# Fitting a minibinder to the Tomato mosaic virus helicase domain

The target surface in this study is a patch of helices, with exposed hydrophobic side chains and a polar rim, beside a short strand and loop. It belongs to the helicase C-terminal domain of the Tomato mosaic virus replicase large subunit.

Target sequence: RTTLRCPADVTHFLNQRYEGHVMCTSSEKKSVSQEMVSGAASINPVSKPLKGKILTFTQSDKEALLSRGYADVHTVHEVQGETYADVSLVRLTPTPVSIIARDSPHVLVSLSRHTKSLKYYTVVMDPLVSIIRDLERVSSYLLDMYKVDAGTQ

Starting 68-residue minibinder: GRPPLTLSQLLAIKQIAMSIFYSALRRYRSGKMSREEFEAERRRFRANMRQLERLIREAKKREEEERQ

Computed backbone of the complex, before any changes:
Amino acid sequence: RTTLRCPADVTHFLNQRYEGHVMCTSSEKKSVSQEMVSGAASINPVSKPLKGKILTFTQSDKEALLSRGYADVHTVHEVQGETYADVSLVRLTPTPVSIIARDSPHVLVSLSRHTKSLKYYTVVMDPLVSIIRDLERVSSYLLDMYKVDAGTQ
Amino acid sequence: GRPPLTLSQLLAIKQIAMSIFYSALRRYRSGKMSREEFEAERRRFRANMRQLERLIREAKKREEEERQ
Repeated sequence: RTTLRCPADVTHFLNQRYEGHVMCTSSEKKSVSQEMVSGAASINPVSKPLKGKILTFTQSDKEALLSRGYADVHTVHEVQGETYADVSLVRLTPTPVSIIARDSPHVLVSLSRHTKSLKYYTVVMDPLVSIIRDLERVSSYLLDMYKVDAGTQ
Repeated sequence: GRPPLTLSQLLAIKQIAMSIFYSALRRYRSGKMSREEFEAERRRFRANMRQLERLIREAKKREEEERQ
């Protein structure tokens, strides 16, 4: 029996792929979000501070973010097996990236690195945006089912 | 308004609801959750499962009709 420390909303996506046993160990019902950015240049440390661990899918995006002054940027491949409370996942490459695909191991790893929140910043619509939007629909219903009266969102 | 959830999405929500309840059960058994808190979680779980079972039946019917 194998348990991953994953938020509730991503657990079911991971279980579809890992055929093993991914158990939700967090009460986070909405952990993933995405933001379409107008262009790669809009992502810089002054105008767009990024929360938590900064991850990219490609080495070129990693180097671009480092050259702009972000600290502690790694690729998804480089952090396999590690987890962080918060993750900012960034795509600056506007042309197709083959490892950003619905069944890609890199996408699976990227969605299992956070325990609290992940936000995907991207310059283009891609399969990962579609996955996150699907998860947001699931999250919306989960939040309605477990209404929280004590706080604002 | 919003399009209905798919069968796949509803099954995912069901699995999440079960996981949340089992987590509450473990906390209760280990003394980290009061009886009153656990009973509230159990009532919520039962109500949520009744609603989900209805929605799952509707989604199965809807998606079967779409295949024809």

All structures and binding outcomes here are computed, not measured. Each round mutates the running best, initially the starting design, and is compared with it. Mutations always refer to the binder, and residues numbered above 68 are always the target's.

## Round 1: Arg2→Pro, Ala40→Arg, Glu41→Arg

Predicted affinity is about unchanged, so the starting design stays. Pro2 removes a positive charge near target Arg137, and Arg40, on the second helix, gains hydrogen bonds to Gln153 and the Gly151 backbone. Arg41 finds no steady partner. Extra contacts need not mean improvement.

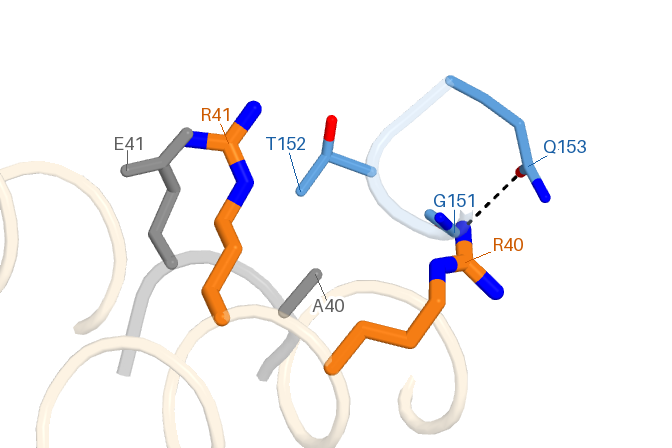
Ala40→Arg and Glu41→Arg near target Gly151 and Gln153, with old side chains gray, new ones orange and target residues blue. Throughout, dashed lines are the polar contacts of just the one model drawn; the text goes by what most predictions agree on, which may be fewer bonds.

## Round 2: Pro4→Gln, Gln9→Met, Gln15→Tyr, Arg26→Leu

This set is computed to be unfavorable. On the first helix, Met9 still lies against target Asp134 but cannot replace glutamine's hydrogen bond. The binder shifts and Pro3 and Leu5 lose Arg137, which may outweigh Tyr15's new contacts with target Pro7 and Val10.

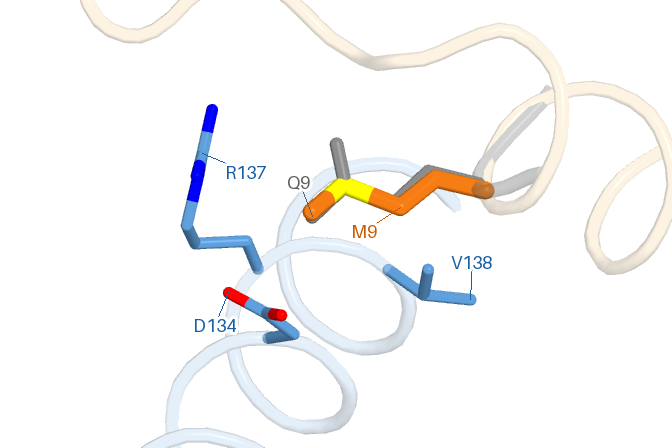
Gln9→Met near target Asp134, Arg137 and Val138, with the old binder overlaid on the new pose.

## Round 3: Arg2→Pro, Arg44→Gln

Predicted binding holds level, and neither mutation is kept. Gln44 rests against target Tyr146 as arginine does, suggesting that this second-helix contact needs no positive charge.

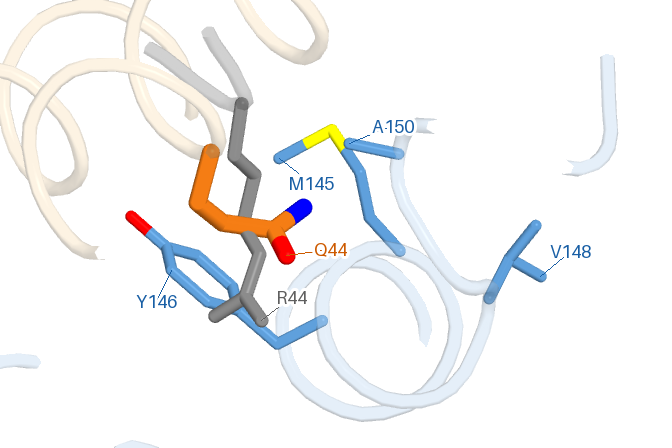
Arg44→Gln near target Met145 and Tyr146.

## Round 4: Ser8→Arg, Ile13→Ala, Tyr28→Phe, Arg44→Glu

Predicted affinity decreases. Arg8 forms a salt bridge with target Asp134 but approaches Arg102, while Glu44 sits near Asp149, so like charges may repel at both sites. Ala13 trades isoleucine's contacts with Val138, Tyr141 and Met145 for Leu142.

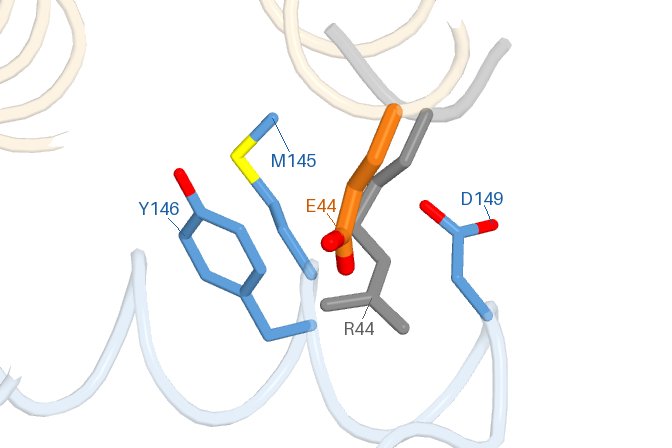
Arg44→Glu near target Tyr146 and Asp149.

## Round 5: Ile13→Asn, Ile20→Gln

The pair brings a large predicted loss, and the binder cannot be placed reliably. In the running best, Ile13 meets target Val138, Tyr141 and Met145, and Ile20 meets target Lys29 and Tyr146. Amides probably suit this largely hydrophobic surface poorly, since burying them sacrifices hydrogen bonds to water.

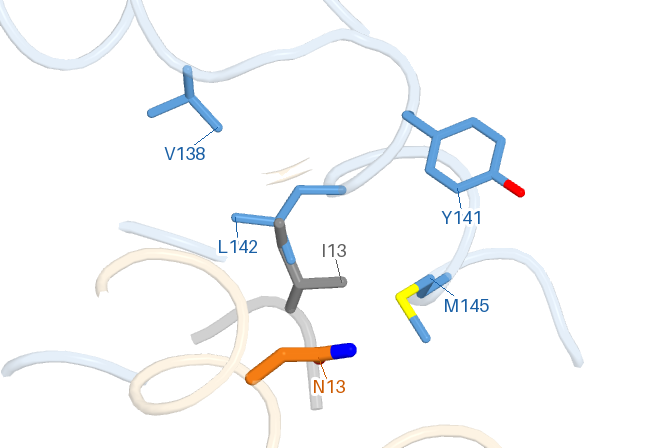
Ile13→Asn near target Val138, Tyr141 and Met145.

## Round 6: Gln9→Glu, Gln15→Ser, Ile20→Tyr

These mutations are predicted to diminish binding. Glu9 exchanges the hydrogen bond to target Asp134 for a salt bridge with Arg137. Tyr20 reaches target Cys24 and Ser26, but binder Ile16 loses target Ala8, perhaps because the bulky ring disturbs the helix's fit.

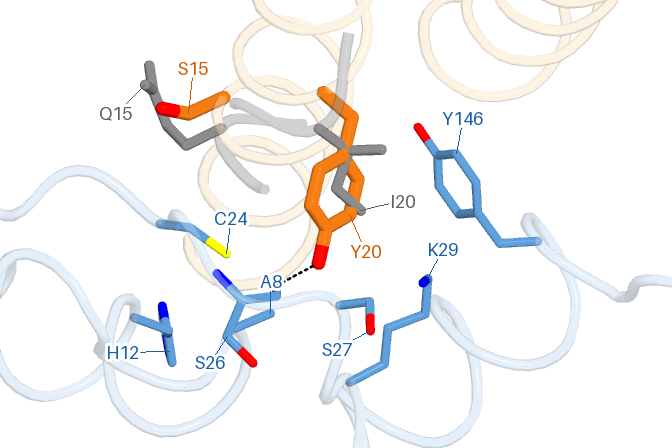
Ile20→Tyr and Gln15→Ser near target His12, Cys24, Ser26 and Tyr146.

## Round 7: Pro3→Tyr, Leu5→Trp

By the model, this variant is far less likely to bind, and no dependable pose emerges. The original loop holds target Arg137 through Pro3's backbone and tucks Leu5 against Arg137 and Tyr141. The aromatic replacements may be too large for that arrangement.

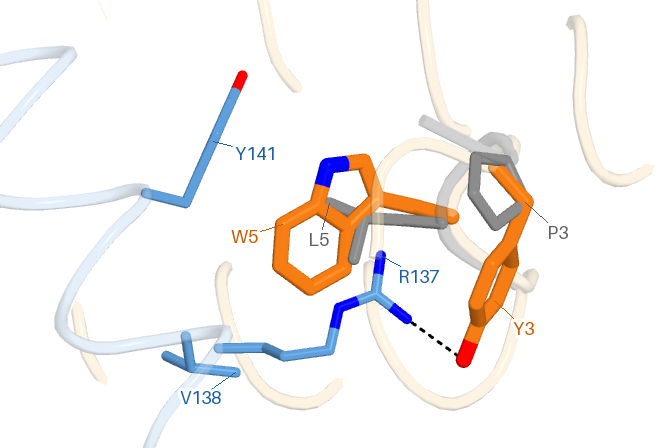
Leu5→Trp and Pro3→Tyr near target Arg137 and Tyr141, with the old binder overlaid on the new pose.

## Round 8: Ala17→Ile, Ser19→Met, Arg44→Glu

The result is a predicted loss. Ile17 gains target Met145, Met19 gains target Thr11 and Cys24, and Glu44 retains Tyr146. However, binder Leu5 and Ile16 lose target Arg137 and Ala8, respectively. Added bulk may compromise packing elsewhere.

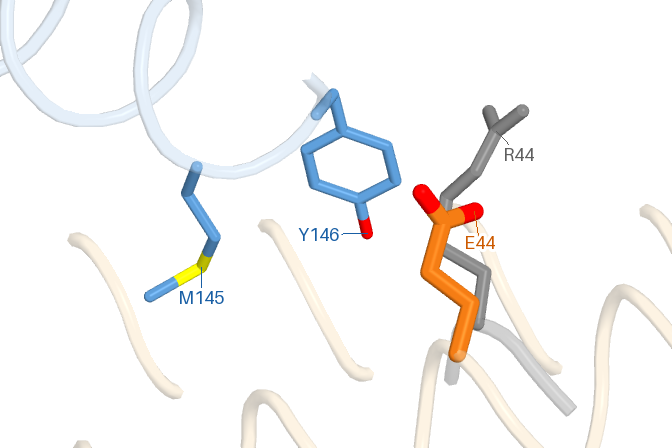
Arg44→Glu near target Met145 and Tyr146.

## Round 9: Leu5→Val, Arg26→Leu

Predicted affinity decreases. The shorter Val5 keeps target Tyr141 but loses Arg137, while position 26 only grazes target Met23 either way. The pose shifts and Pro3's hydrogen bond disappears, suggesting that leucine's reach helps seat the loop.

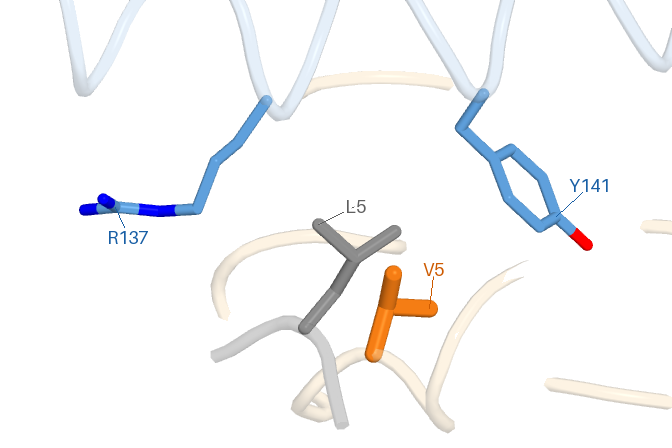
Leu5→Val near target Arg137 and Tyr141.

## Round 10: Pro3→Tyr, Gln15→Leu

This pair is computed to be unfavorable. Tyr3 preserves the backbone hydrogen bond to target Arg137, and Leu15 gives up only a glancing contact with target His12. The contacts leave the result unexplained.

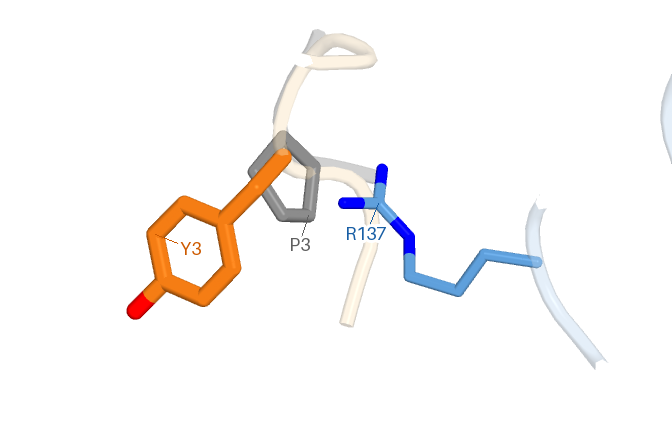
Pro3→Tyr beside target Arg137.

## Round 11: Ser19→Met, Ile20→Trp

The model finds this design less likely to bind, and its placement is uncertain. The original Ser19 brushes target Cys24, while Ile20 fits against target Lys29 and Tyr146. Enlarging both neighbors plausibly crowds the interface.

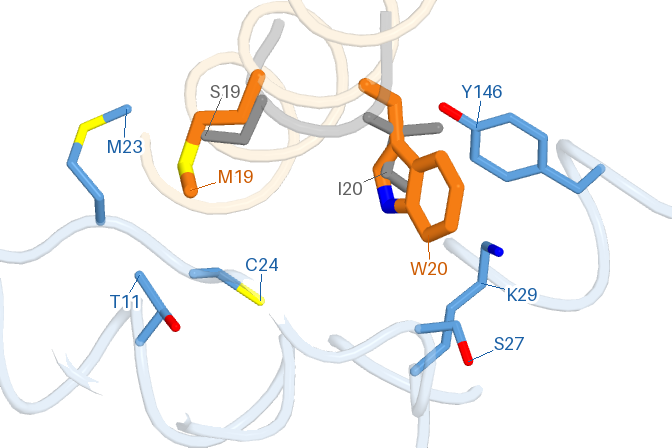
Ile20→Trp and Ser19→Met near target Cys24, Lys29 and Tyr146.

## Round 12: Ser19→Ala, Ser23→His, Asn48→Phe, Leu55→Asp

Predicted affinity increases greatly, and this design becomes the running best. In a shifted pose, Ala19 settles against target Cys24, and His23 covers target Cys24, Thr25 and Ser26, where serine has no steady contact.

On the second helix, Phe48 extends beyond target Met145 to Tyr141, Leu142 and Tyr146. Asp55 replaces an unengaged leucine and hydrogen-bonds to Tyr141, whose hydroxyl is a natural partner for a carboxylate. Broader coverage by both helices probably helps, though no mutation can be credited alone.

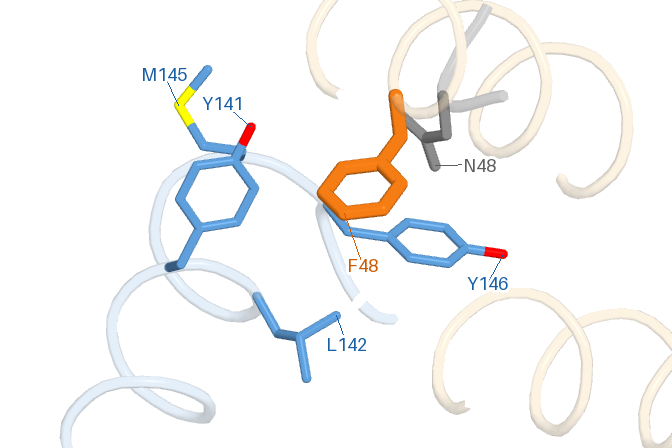
Asn48→Phe near target Tyr141, Leu142, Met145 and Tyr146.

## Round 13: Ile13→Ala, Arg27→Gln, Glu41→Arg, Phe45→His

Against the new running best, this set is a predicted loss. Ala13 no longer reaches target Val138. Target Tyr146 loses its hydrogen bond with binder Glu41 and its packing with Phe45 and Ala17, so uncovering that ring may contribute.

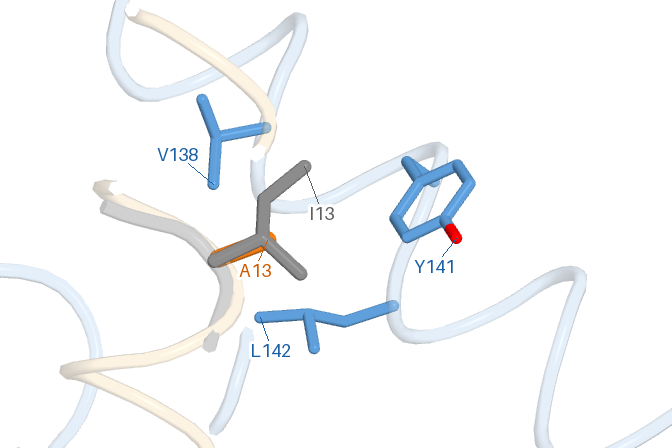
Ile13→Ala near target Val138, Tyr141 and Leu142.

## Round 14: Phe48→Asn, Leu52→Val

Together these are predicted to boost binding, and both carry forward. The restored Asn48 touches only target Met145, while Val52 keeps Tyr141 and adds Met145. The smaller pair may fit the target helix better. Evidently the predicted advantage over the start does not require phenylalanine.

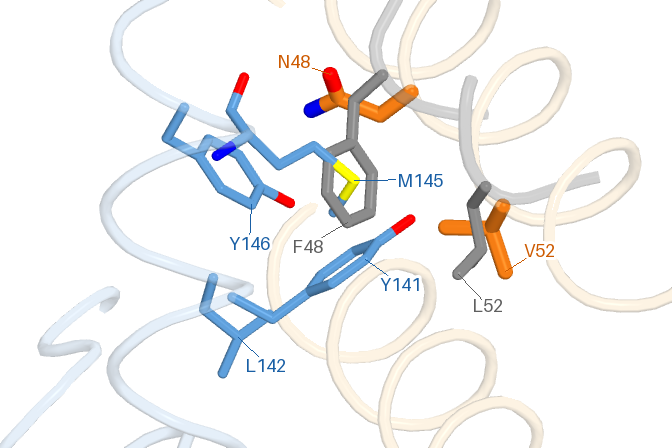
Phe48→Asn and Leu52→Val near target Tyr141 and Met145.

## Round 15: Gln15→Ser, Leu25→Lys, Arg44→Gln

Predicted affinity barely moves, so the running best stands. Ser15 hydrogen-bonds to target His12, and Gln44 bonds to the backbone of Val148 instead of Tyr146. Binder Val52 loses its packing, possibly offsetting any benefit.

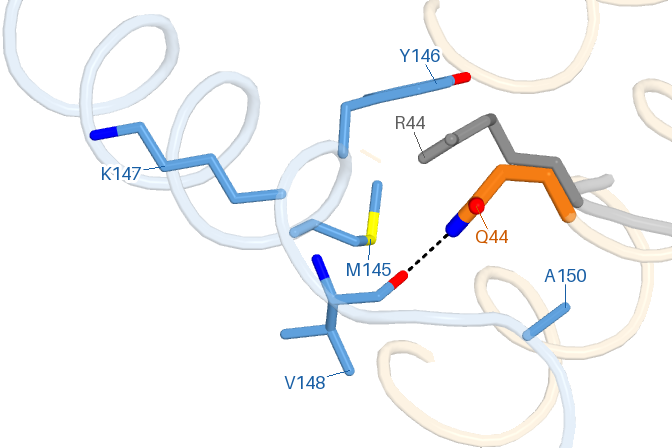
Arg44→Gln near target Tyr146 and Val148.

## Round 16: Ile13→Ala, Ala40→Arg, Gln51→Lys

A slight predicted gain makes this the running best. Ala13 keeps target Tyr141 but loses Val138, and Arg40 has no steady partner. Whereas Gln51 skims Tyr141, Lys51 lies against Met145, plausibly using its long hydrocarbon stem. Ala13 also appears in two losing sets, so its effect may depend on the accompanying mutations.

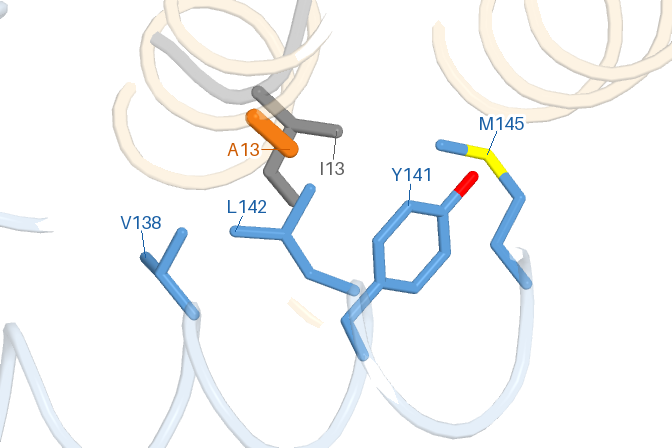
Ile13→Ala near target Val138, Tyr141 and Met145.

## Round 17: Ala19→Gly, Arg27→Gln, Ala47→Gly, Asn48→Phe

The combination is predicted to diminish binding. Phe48 regains its broad hydrophobic contacts, but Gly19 scarcely reaches target Cys24 and binder Ile20 loses Tyr146. Flexible glycines may also destabilize both helices.

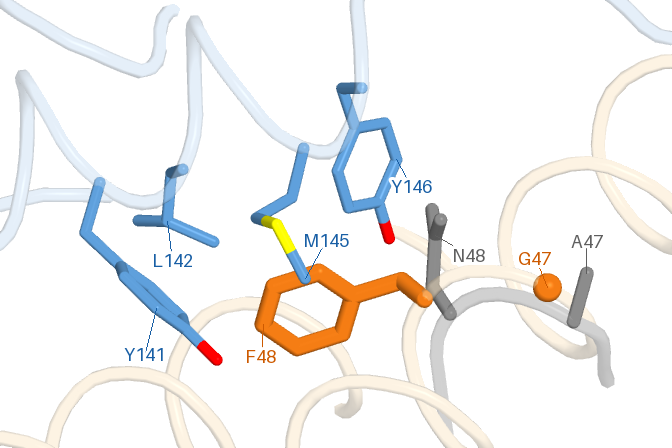
Asn48→Phe and Ala47→Gly near target Tyr141, Met145 and Tyr146.

## Round 18: Ile16→Thr, Lys32→Glu, Glu37→Gln

These mutations are computed to be roughly neutral and are not kept. Thr16, branched like isoleucine, retains target Ala8 and Leu142 while losing target Asp9. Binder positions 32 and 37 make no lasting contact before or after.

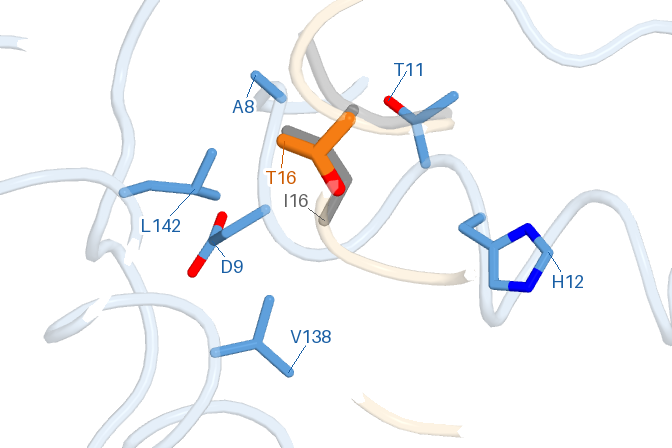
Ile16→Thr near target Ala8, Asp9 and Leu142.

## Round 19: Leu10→Phe, Ala12→His, Ala19→Pro, His23→Ser

Predicted affinity decreases sharply. Phe10 keeps target Tyr141 and binder His12 gains a hydrogen bond to target Asp9's backbone, but Ser23 gives up target Thr25 and Ser26. Hydrogen bonds from binder Gln9 and Arg26 also vanish. Pro19 still touches target Cys24 but, lacking a backbone amide hydrogen, may distort the helix.

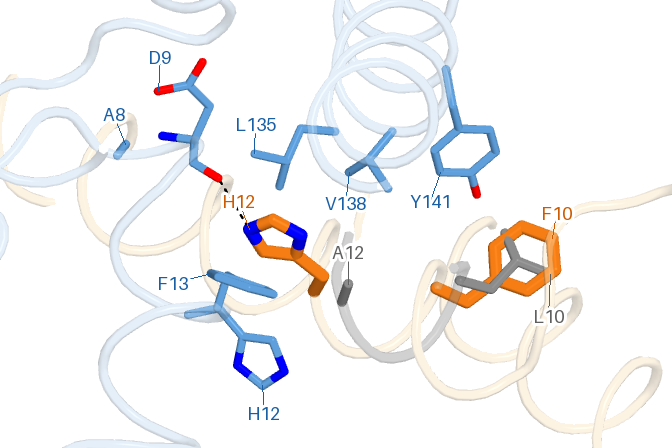
Ala12→His and Leu10→Phe near target Asp9, His12, Val138 and Tyr141.

## The overall best design

The best design comes from round 16 and represents a large predicted gain over the start, with a confidently modelled interface. It carries Ile13→Ala, Ser19→Ala, Ser23→His, Ala40→Arg, Gln51→Lys, Leu52→Val and Leu55→Asp.

Final sequence: GRPPLTLSQLLAAKQIAMAIFYHALRRYRSGKMSREEFERERRRFRANMRKVERDIREAKKREEEERQ

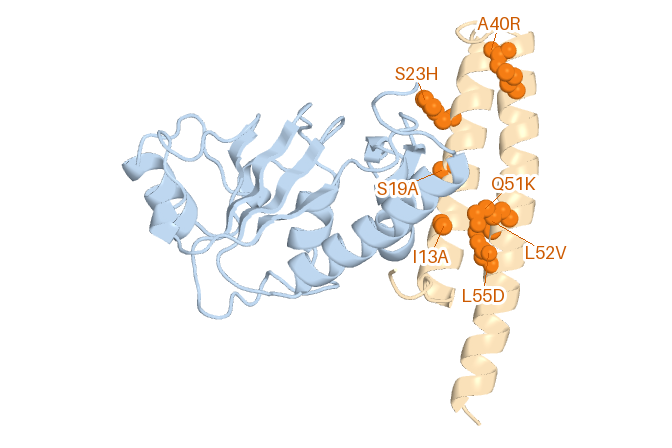
The final complex, with the target pale blue, the binder pale orange and side chains that differ from the start as orange spheres.

## What this target wants from a binder

The predictions favor covering the target's hydrophobic helical face with modestly sized side chains. Binder Leu5, Leu10, Ala13 and Val52 surround Tyr141, with Asp55 supplying a hydrogen bond. Ile16 meets Leu142, Asn48 and Lys51 cover Met145, and Ile20 and Arg44 contact Tyr146. Threonine at 16 and glutamine at 44 appear tolerated.

At the edges, they favor Pro3 and Gln9 hydrogen-bonding to Arg137 and Asp134, respectively, a small, helix-friendly Ala19 against target Cys24, and His23 reaching the adjoining loop. Binder Arg26 adds a hydrogen bond to that cysteine's backbone.

Because mutations are tested in groups, the warnings remain inferences. The predictions disfavor aromatic residues at binder positions 3 and 20, valine or tryptophan at 5, amides at 13 and 20 together, glutamate at 44, and methionine, glycine or proline at 19. They favor a good fit along both helices over extra bulk at any one spot.